The target is a bacterial DUF2218 domain-containing protein.

Target sequence: MTLLAAHARVATPTPERYVTRLCKHFAHKVEVERDEGHGRIAFPFGTCTLDAEPDTLVMRVEGDDAEAVSRLEDVVTRHLHGFVPAGESLAVTWTAA

Starting antibody Fv, numbered sequentially along its heavy (H:) and light (L:) chains: VH: EVQLVESGGGLIQPGGSLRLSCAASGLTVSKYFMSWVRQAPGKGLEWVSVISHSGDTDYADSVKGRFTISRDNSKNTLYLQMNSLRAEDTAVYYCARIGGAFSSWGQGTLVTVSS VL: DIQMTQSPSSLSASVGDRVTITCQASQDIISDLNWYQQKPGKAPKLLIYDASYLYTGVPSRFSGSGSGTDFTFTISSLQPEDIATYYCQQDYIGRWTFGQGTRLEIK

Predicted structure:
């Protein structure tokens, strides 16, 4: 089986806060592993890995096919945007691996 | 093919106890969040309880302290122990797998709590 | 807890009609909204998850949209087998709640 993957590097002064917010948000319905600055969310259709780097949130998704990867990208992006304070925005661009 | 089969429903008096079972095939219950959802006759759906893959549990306020969700991994079976039953617990009880949403459901088992 | 309010409570439509059901959450739930179909005497069946994604095997005449607090479920061309009660449900928090349901009948 060959997994398909994509990643996004998101400029933000608070990458650690977004790793925490995303992980805590999903923890009631899917398996989530979290260490300081790192998270892994195991969706039924694939996996999302989150890493906080200096001024950058790195998001990686892996799935069995292009539709799974697209769903992962969309779910993660929608939720990230939902956690951004009113009047602010984060630019998210996914790059195929 | 995923199948969830509930059993153990019946008629019981207020204050009584029942244990519901949900036998699963086509999935391993210990790998998923599993849930009970109920529906009173002619009414909507109400979430009752959940058990995570790691065994953590949670309950709706209306049943907390009276109901206990559990599983037996060797039998691939989910349980709901219902104690101190009340008339308002009358419902069809569904077993469901959580895969993001409630993605698989059993056929339900009817519990009637009546004098 | 998050309240989910569906509208309308019931509706009657003809085969081939476009049918729209709405669901409103009492707070922002981003896109954590699912739609279920329940036929009389049967268990609910997942149709749409995460507001807009069709579950495997669901016909393309079903669709969902919305974000935040306002969500819409649409059947593009009603079929006789679509007689059912439809429920929205939030999974934003682990205390899952459902809308009160919308009963759909064919005239």
């Amino acid at each position: 089986m060959t997994l398909l993957a994509a990643h996004a590097r998101v400029a933000t002064p608070t990458p650690e806060r977004y790793v925490t917010r995303l992980c805590k948000h999903f923890a009631h319905k899917v398996e989530v592993e979290r260490d300081e600055g790192h998270g892994r969310i195991a969706f039924p259709f694939g996996t999302c890995t989150l890493d906080a780097e200096p001024d950058t949130l790195v998001m990686r998704v892996e799935g069995d096919d292009a539709e799974a990867v697209s769903r992962l990208e969309d779910v993660v992006t929608r939720h990230l945007h939902g956690f951004v304070p009113a009047g602010e925005s984060l630019a998210v661009t996914w790059t195929a691996a | 093919e995923v199948q969830l089969v509930e059993s153990g429903g019946g008629l019981i008096q207020p204050g009584g106890s029942l244990r519901l079972s949900c036998a699963a095939s086509g999935l391993t219950v210990s790998k998923y969040f599993m849930s009970w959802v109920r529906q009173a006759p002619g009414k909507g759906l109400e979430w009752v309880s959940v058990i995570s893959h790691s065994g953590d549990t949670d309950y709706a306020d209306s049943v907390k302290g009276r109901f206990t969700i559990s599983r037996d991994n060797s039998k691939n079976t989910l349980y709901l122990q219902m104690n101190s039953l009340r008339a308002e617990d009358t419902a069809v009880y569904y077993c469901a797998r959580i895969g993001g949403a409630f993605s698989s459901w059993g056929q339900g088992t009817l519990v009637t709590v009546s004098s | 807890d998050i309240q989910m309010t569906q509208s309308p409570s019931s509706l009657s439509a003809s085969v081939g009609d476009r049918v729209t059901i709405t669901c409103q959450a009492s707070q922002d739930i981003i896109s954590d909204l699912n739609w279920y179909q329940q036929k009389p005497g049967k268990a609910p069946k997942l149709l749409i998850y995460d507001a807009s994604y069709l579950y495997t095997g669901v016909p393309s005449r079903f669709s969902g949209s919305g974000s935040g607090t306002d969500f819409t479920f649409t059947i593009s061309s009603l079929q006789p087998e679509d007689i059912a009660t439809y429920y929205c449900q939030q999974d934003y928090i682990g205390r899952w709640t459902f809308g009160q349901g919308t009963r759909l009948e064919i005239k």

Every structure and every shift in binding described here was computed, not measured.

The first variant put leucine in place of H:Gly100, and its predicted binding was stronger than that of the starting design. Glycine, in CDR-H3, had only grazed the target's Lys29 and Pro44. Leucine settled against both and also reached Phe26, Phe43 and Phe45. A branched hydrocarbon suits such an oily patch, so burying that surface probably explained the gain. This design became the running best.

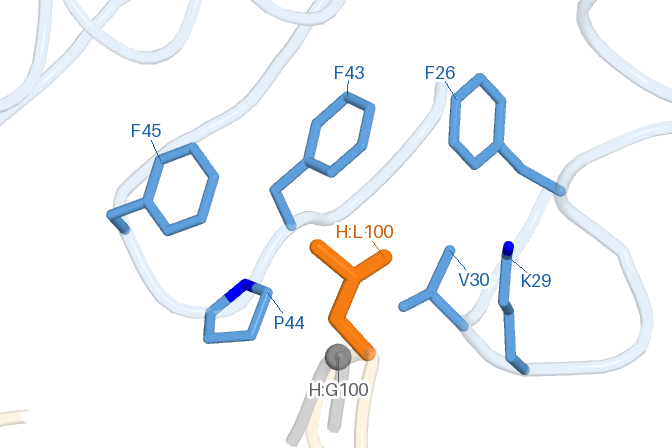
Leucine (orange) in place of H:Gly100 (gray), with target residues Phe26, Lys29, Val30, Phe43, Pro44 and Phe45 in blue. Only one of the repeated predictions is pictured each time, with dashes for its possible hydrogen bonds; only those that persist from model to model count as bonds in the text.

With leucine in place of H:His53, the modelled complex appeared less stable than the running best. Both side chains at this CDR-H2 position rested against the target's Glu31. A polar histidine may be a better neighbour for a carboxylate than a pure hydrocarbon is. Histidine stayed.

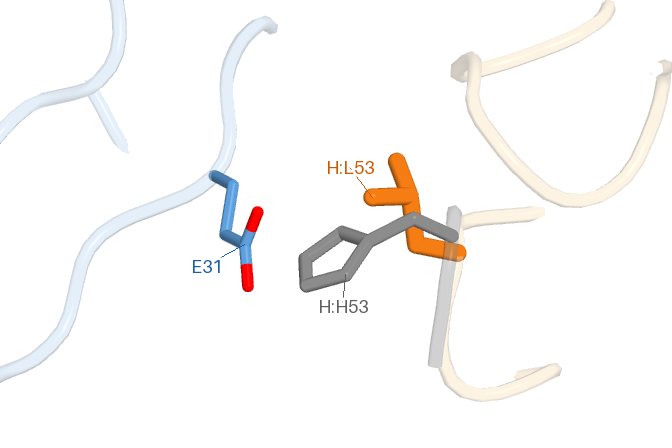
Leucine in place of H:His53, beside the target's Glu31.

The binder with lysine in place of L:Asp50 was predicted to underperform the running best by a wide margin. The CDR-L2 aspartate had made a salt bridge and a backbone hydrogen bond with the target's Arg78. The lysine variant could not be placed reliably on the target, but reversing the charge would plausibly turn that attraction into repulsion. It was dropped.

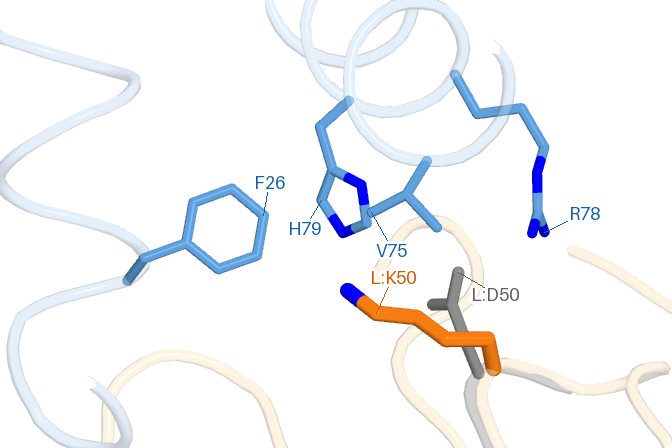
Lysine in place of L:Asp50, overlaid on the earlier pose with the target's Phe26, Val75, Arg78 and His79.

Next came tyrosine in place of H:Phe33, and computed binding was far weaker than that of the running best. Phenylalanine, in CDR-H1, had lain against the target's His28, Lys29 and Val30. No trustworthy arrangement emerged for the variant, so a poor fit for the added hydroxyl was only a guess. Phenylalanine was kept.

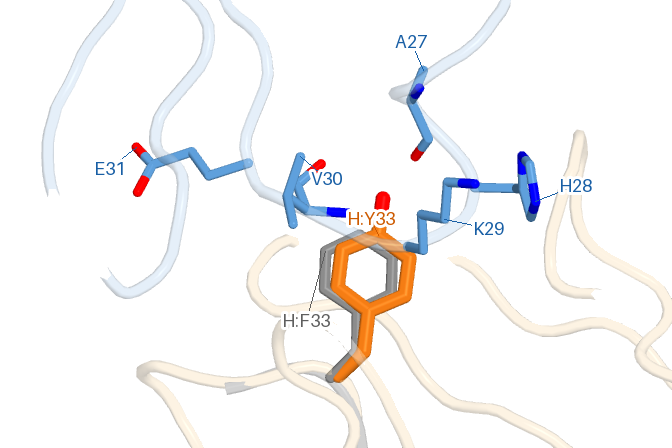
Tyrosine in place of H:Phe33, overlaid on the earlier pose beside target residues Ala27 through Glu31.

Carrying glutamate in place of L:Asp32, the complex was predicted to be much less stable than the running best. This CDR-L1 aspartate had hydrogen-bonded to the target's His25 and His79 and formed a salt bridge with Lys29. The variant's binding geometry was uncertain. Since glutamate keeps the charge, its extra length was the likelier problem, and aspartate remained.

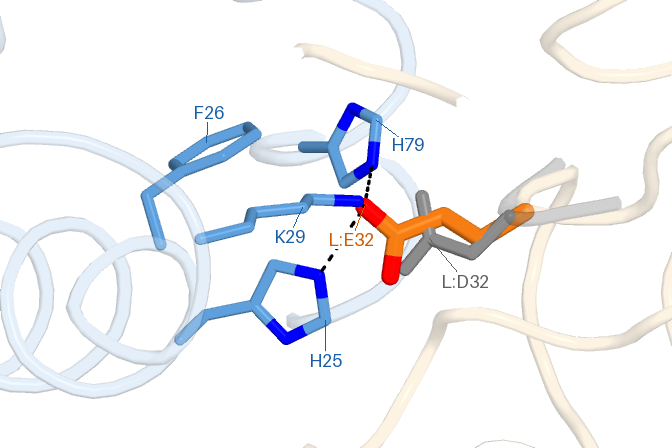
Glutamate in place of L:Asp32, with the target's His25, Phe26, Lys29 and His79.

The binder with asparagine in place of L:Tyr92 was predicted to outbind the running best. Tyrosine, in CDR-L3, had leaned on the target's His25, whereas asparagine only brushed His25 and His28. That looser contact did not explain the gain, though a small polar residue may have been easier to accommodate than a bulky ring. Asparagine joined H:Leu100 in the running best.

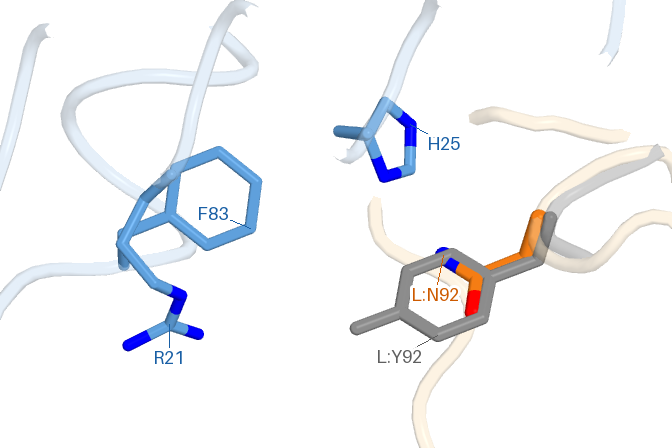
Asparagine in place of L:Tyr92, with the target's Arg21, His25 and Phe83.

For the variant with proline in place of L:Ile93, expected binding was far weaker than that of the running best. Isoleucine had hardly reached the target's His28. Proline pressed against both His25 and His28, but L:Asp32 stopped packing against the target's His79. Proline restricts the backbone, and it may have reshaped CDR-L3 at the expense of nearby interactions. It was not carried forward.

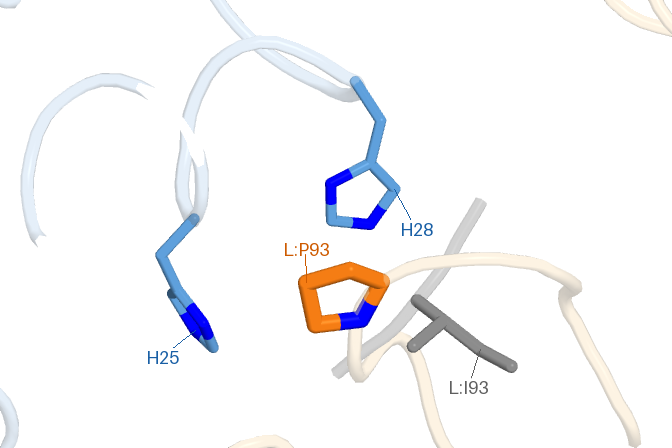
Proline in place of L:Ile93, near the target's His25 and His28.

With asparagine in place of L:Tyr53, the computed complex looked less stable than the running best. The CDR-L2 tyrosine had rested on the target's Arg71 and Asp74 and hydrogen-bonded to Asp74. Asparagine merely skimmed Val75 and Arg78, and H:Leu100 lost its packing against the target's Pro44. The shorter side chain apparently lacked the ring's reach and surface, so tyrosine stayed.

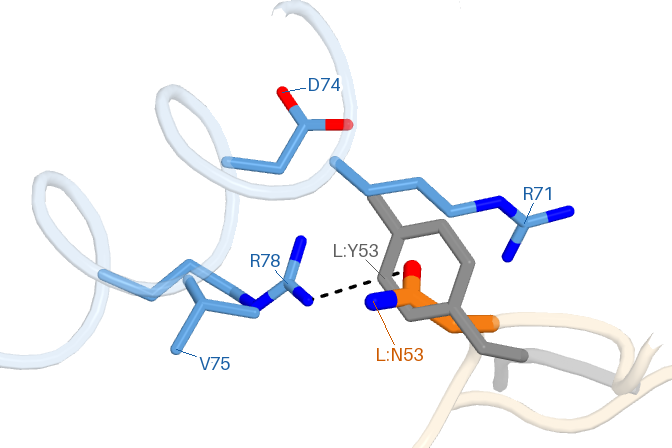
Asparagine in place of L:Tyr53, with the target's Arg71, Asp74, Val75 and Arg78.

Tyrosine in place of H:Phe33 came up again, now alongside L:Asn92, and this binder was predicted to fall far short of the running best. Tyrosine kept contact with the target's His28, sat against Ala27 and hydrogen-bonded to its backbone, but gave up Lys29 and Val30. L:Asp50 and L:Ser52 also lost hydrogen bonds to the target's Arg78. Satisfying the hydroxyl may have shifted the whole binder, and the variant was set aside.

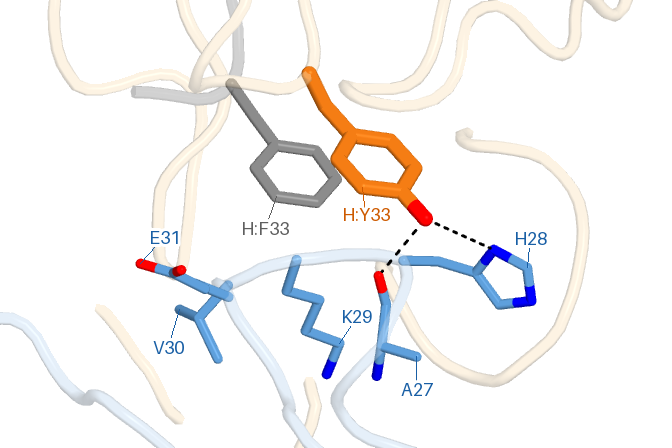
Tyrosine in place of H:Phe33, with the target's Ala27, His28, Lys29, Val30 and Glu31.

Another variant placed glutamate at L:Ser31, and its modelled binding was much weaker than that of the running best. Serine, in CDR-L1, had made only glancing contact with the target's Arg78 and His79. An acid near arginine can pair with it, but no dependable complex emerged. Extra bulk, or more negative charge beside L:Asp32, could have been responsible. Serine remained.

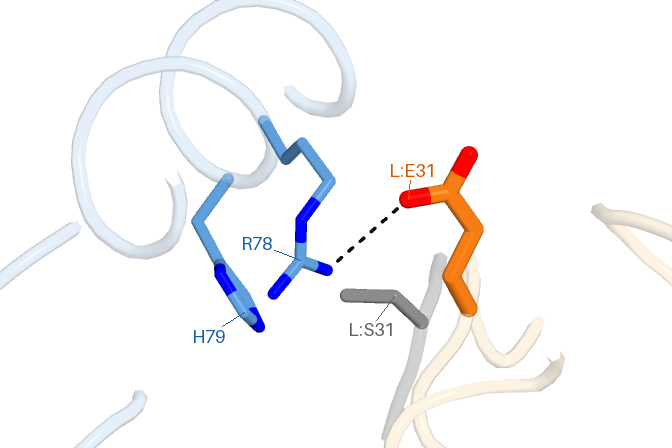
Glutamate in place of L:Ser31, near the target's Arg78 and His79.

Carrying arginine in place of L:Tyr53, the predicted complex appeared far less stable than the running best. Arginine exchanged tyrosine's hydrogen bond to the target's Asp74 for a salt bridge, but it also lay against the positively charged Arg71. Meanwhile, H:Leu100 slipped off the target's Pro44, and L:Tyr49 off Phe45. Repulsion and lost packing probably outweighed the new ion pair, and tyrosine was again retained.

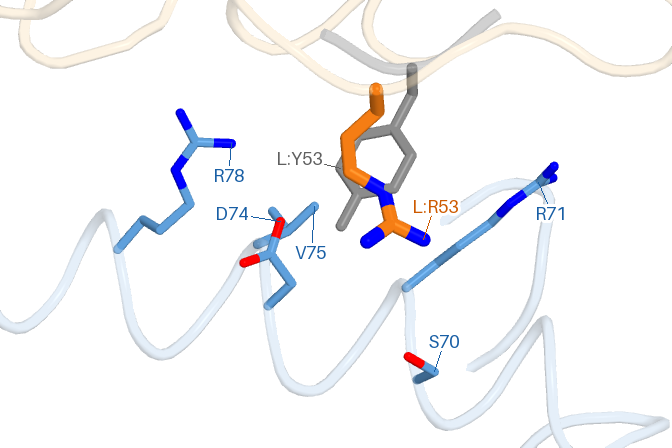
Arginine in place of L:Tyr53, with the target's Ser70, Arg71, Asp74, Val75 and Arg78.

The binder with isoleucine in place of H:Gly99 was expected to underperform the running best. Glycine had scarcely met the target's Pro44, while isoleucine packed against it. The neighbouring H:Leu100 even gained a backbone-to-backbone hydrogen bond with the target's Lys29 and contact with Val30. These additions did not account for the result; perhaps CDR-H3 needed glycine's backbone freedom. Glycine stayed.

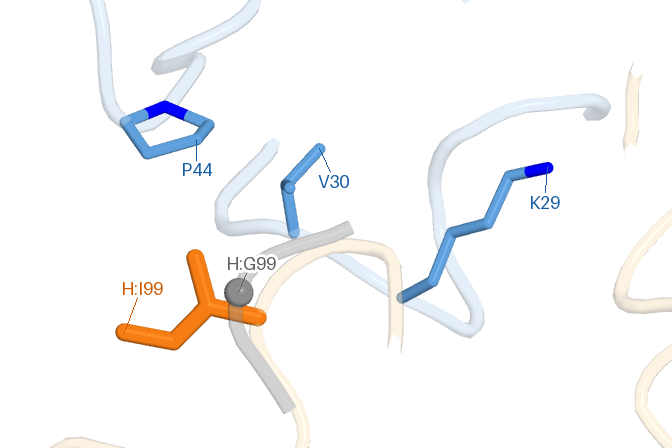
Isoleucine in place of H:Gly99, with the target's Lys29, Val30 and Pro44.

For the variant with alanine in place of L:Gly94, predicted binding was stronger than that of the running best. Glycine, in CDR-L3, had been at the edge of contact with the target's His28, and alanine rested against it. The added methyl group likely filled a small gap without demanding much room. This variant became the running best.

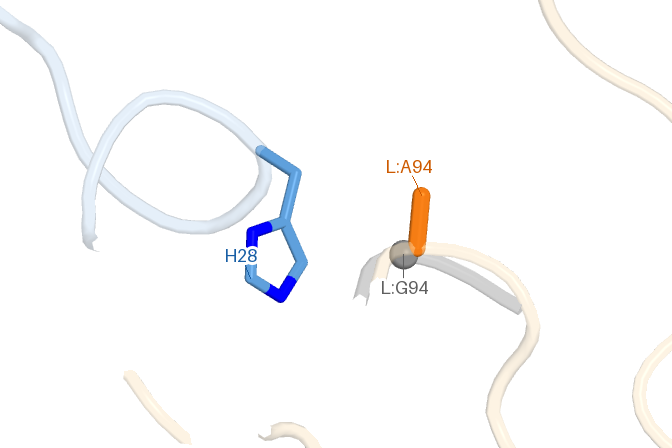
Alanine in place of L:Gly94, beside the target's His28.

With glycine in place of H:Phe102, the modelled complex appeared much less stable than the running best. Neither residue made lasting contact with the target, yet the interface rearranged. H:Phe33 left the target's Lys29 and Val30 and picked up Ala27, while H:His53 lost Glu31. New hydrogen bonds from L:Ser31 to the target's Arg78 and from L:Trp96 to its His28 did not compensate. The phenylalanine probably supported CDR-H3 from within the antibody, and it was kept.

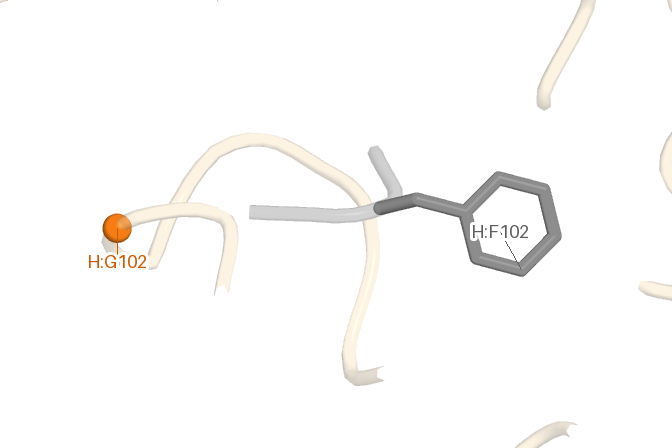
Glycine in place of H:Phe102, with the earlier binder overlaid on the new pose and no target residue close enough to draw.

The binder with serine in place of H:Phe33 was predicted to trail the running best badly. Where phenylalanine had covered the target's His28, Lys29 and Val30, serine only just reached His28. H:Leu100 gained a backbone hydrogen bond to the target's Lys29, but L:Ile30 came away from its Gly82. Serine was presumably too small to replace the ring's surface, and it was discarded.

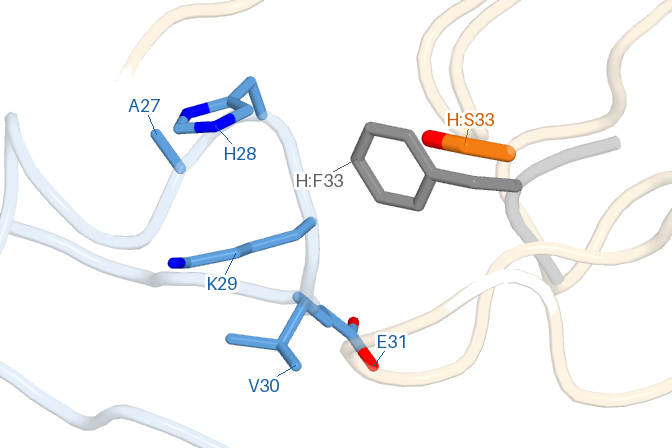
Serine in place of H:Phe33, beside target residues Ala27 through Glu31.

Glutamate in place of L:Asp32 was tried again, now with L:Asn92 and L:Ala94 present, and computed binding was far weaker than that of the running best. Glutamate preserved the hydrogen bonds to the target's His25 and His79 and the salt bridge with Lys29, and it added packing against His25. Nothing in those contacts explained the drop, although fitting a longer side chain among the same partners may have caused strain. Aspartate stayed.

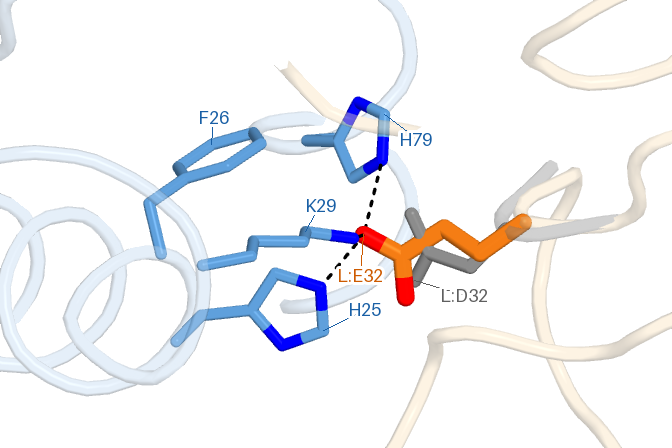
Glutamate in place of L:Asp32, among the target's His25, Phe26, Lys29 and His79.

The best design overall carried leucine in place of H:Gly100, asparagine in place of L:Tyr92 and alanine in place of L:Gly94, and it was predicted to bind far better than the starting antibody.

Final sequence: VH: EVQLVESGGGLIQPGGSLRLSCAASGLTVSKYFMSWVRQAPGKGLEWVSVISHSGDTDYADSVKGRFTISRDNSKNTLYLQMNSLRAEDTAVYYCARIGLAFSSWGQGTLVTVSS VL: DIQMTQSPSSLSASVGDRVTITCQASQDIISDLNWYQQKPGKAPKLLIYDASYLYTGVPSRFSGSGSGTDFTFTISSLQPEDIATYYCQQDNIARWTFGQGTRLEIK

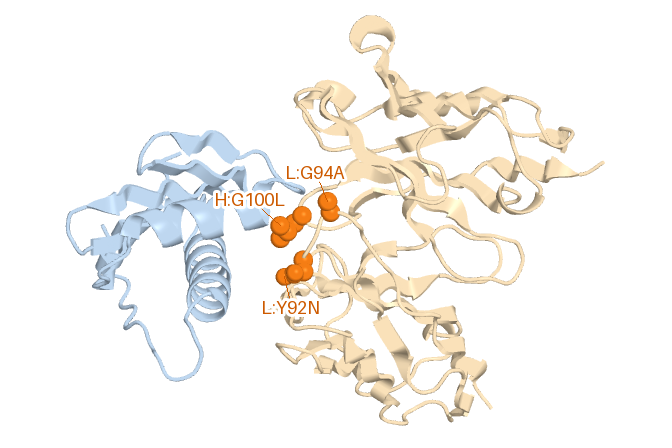
The final complex, with the target in pale blue, the binder in pale orange and the substituted side chains as orange spheres.

Taken together, the predictions favored hydrophobic packing from the heavy chain: leucine at H:100 against the target's Phe26, Phe43, Pro44 and Phe45, and phenylalanine at H:33 across its His28, Lys29 and Val30. Beside the target's Glu31, they preferred polar histidine to leucine at H:53.

From the light chain, they favored short acids facing the target's positive charges, with L:Asp32 paired to Lys29 and L:Asp50 to Arg78. L:Asp91 also paired with Lys29 but was never varied. Position L:53 did best with a neutral, hydrogen-bonding ring spanning the target's Arg71 and Asp74. Near its His25 and His28, modest side chains came out ahead: asparagine at L:92 and alanine at L:94.

The predictions argued against positive charge at L:50 or L:53, glutamate at L:31 or L:32, tyrosine or serine at H:33, and proline at L:93. They also favored keeping H:Gly99 and H:Phe102, which made little or no contact with the target but may have shaped the loop that did. An added contact alone was a poor guide to predicted binding, especially when established contacts disappeared elsewhere.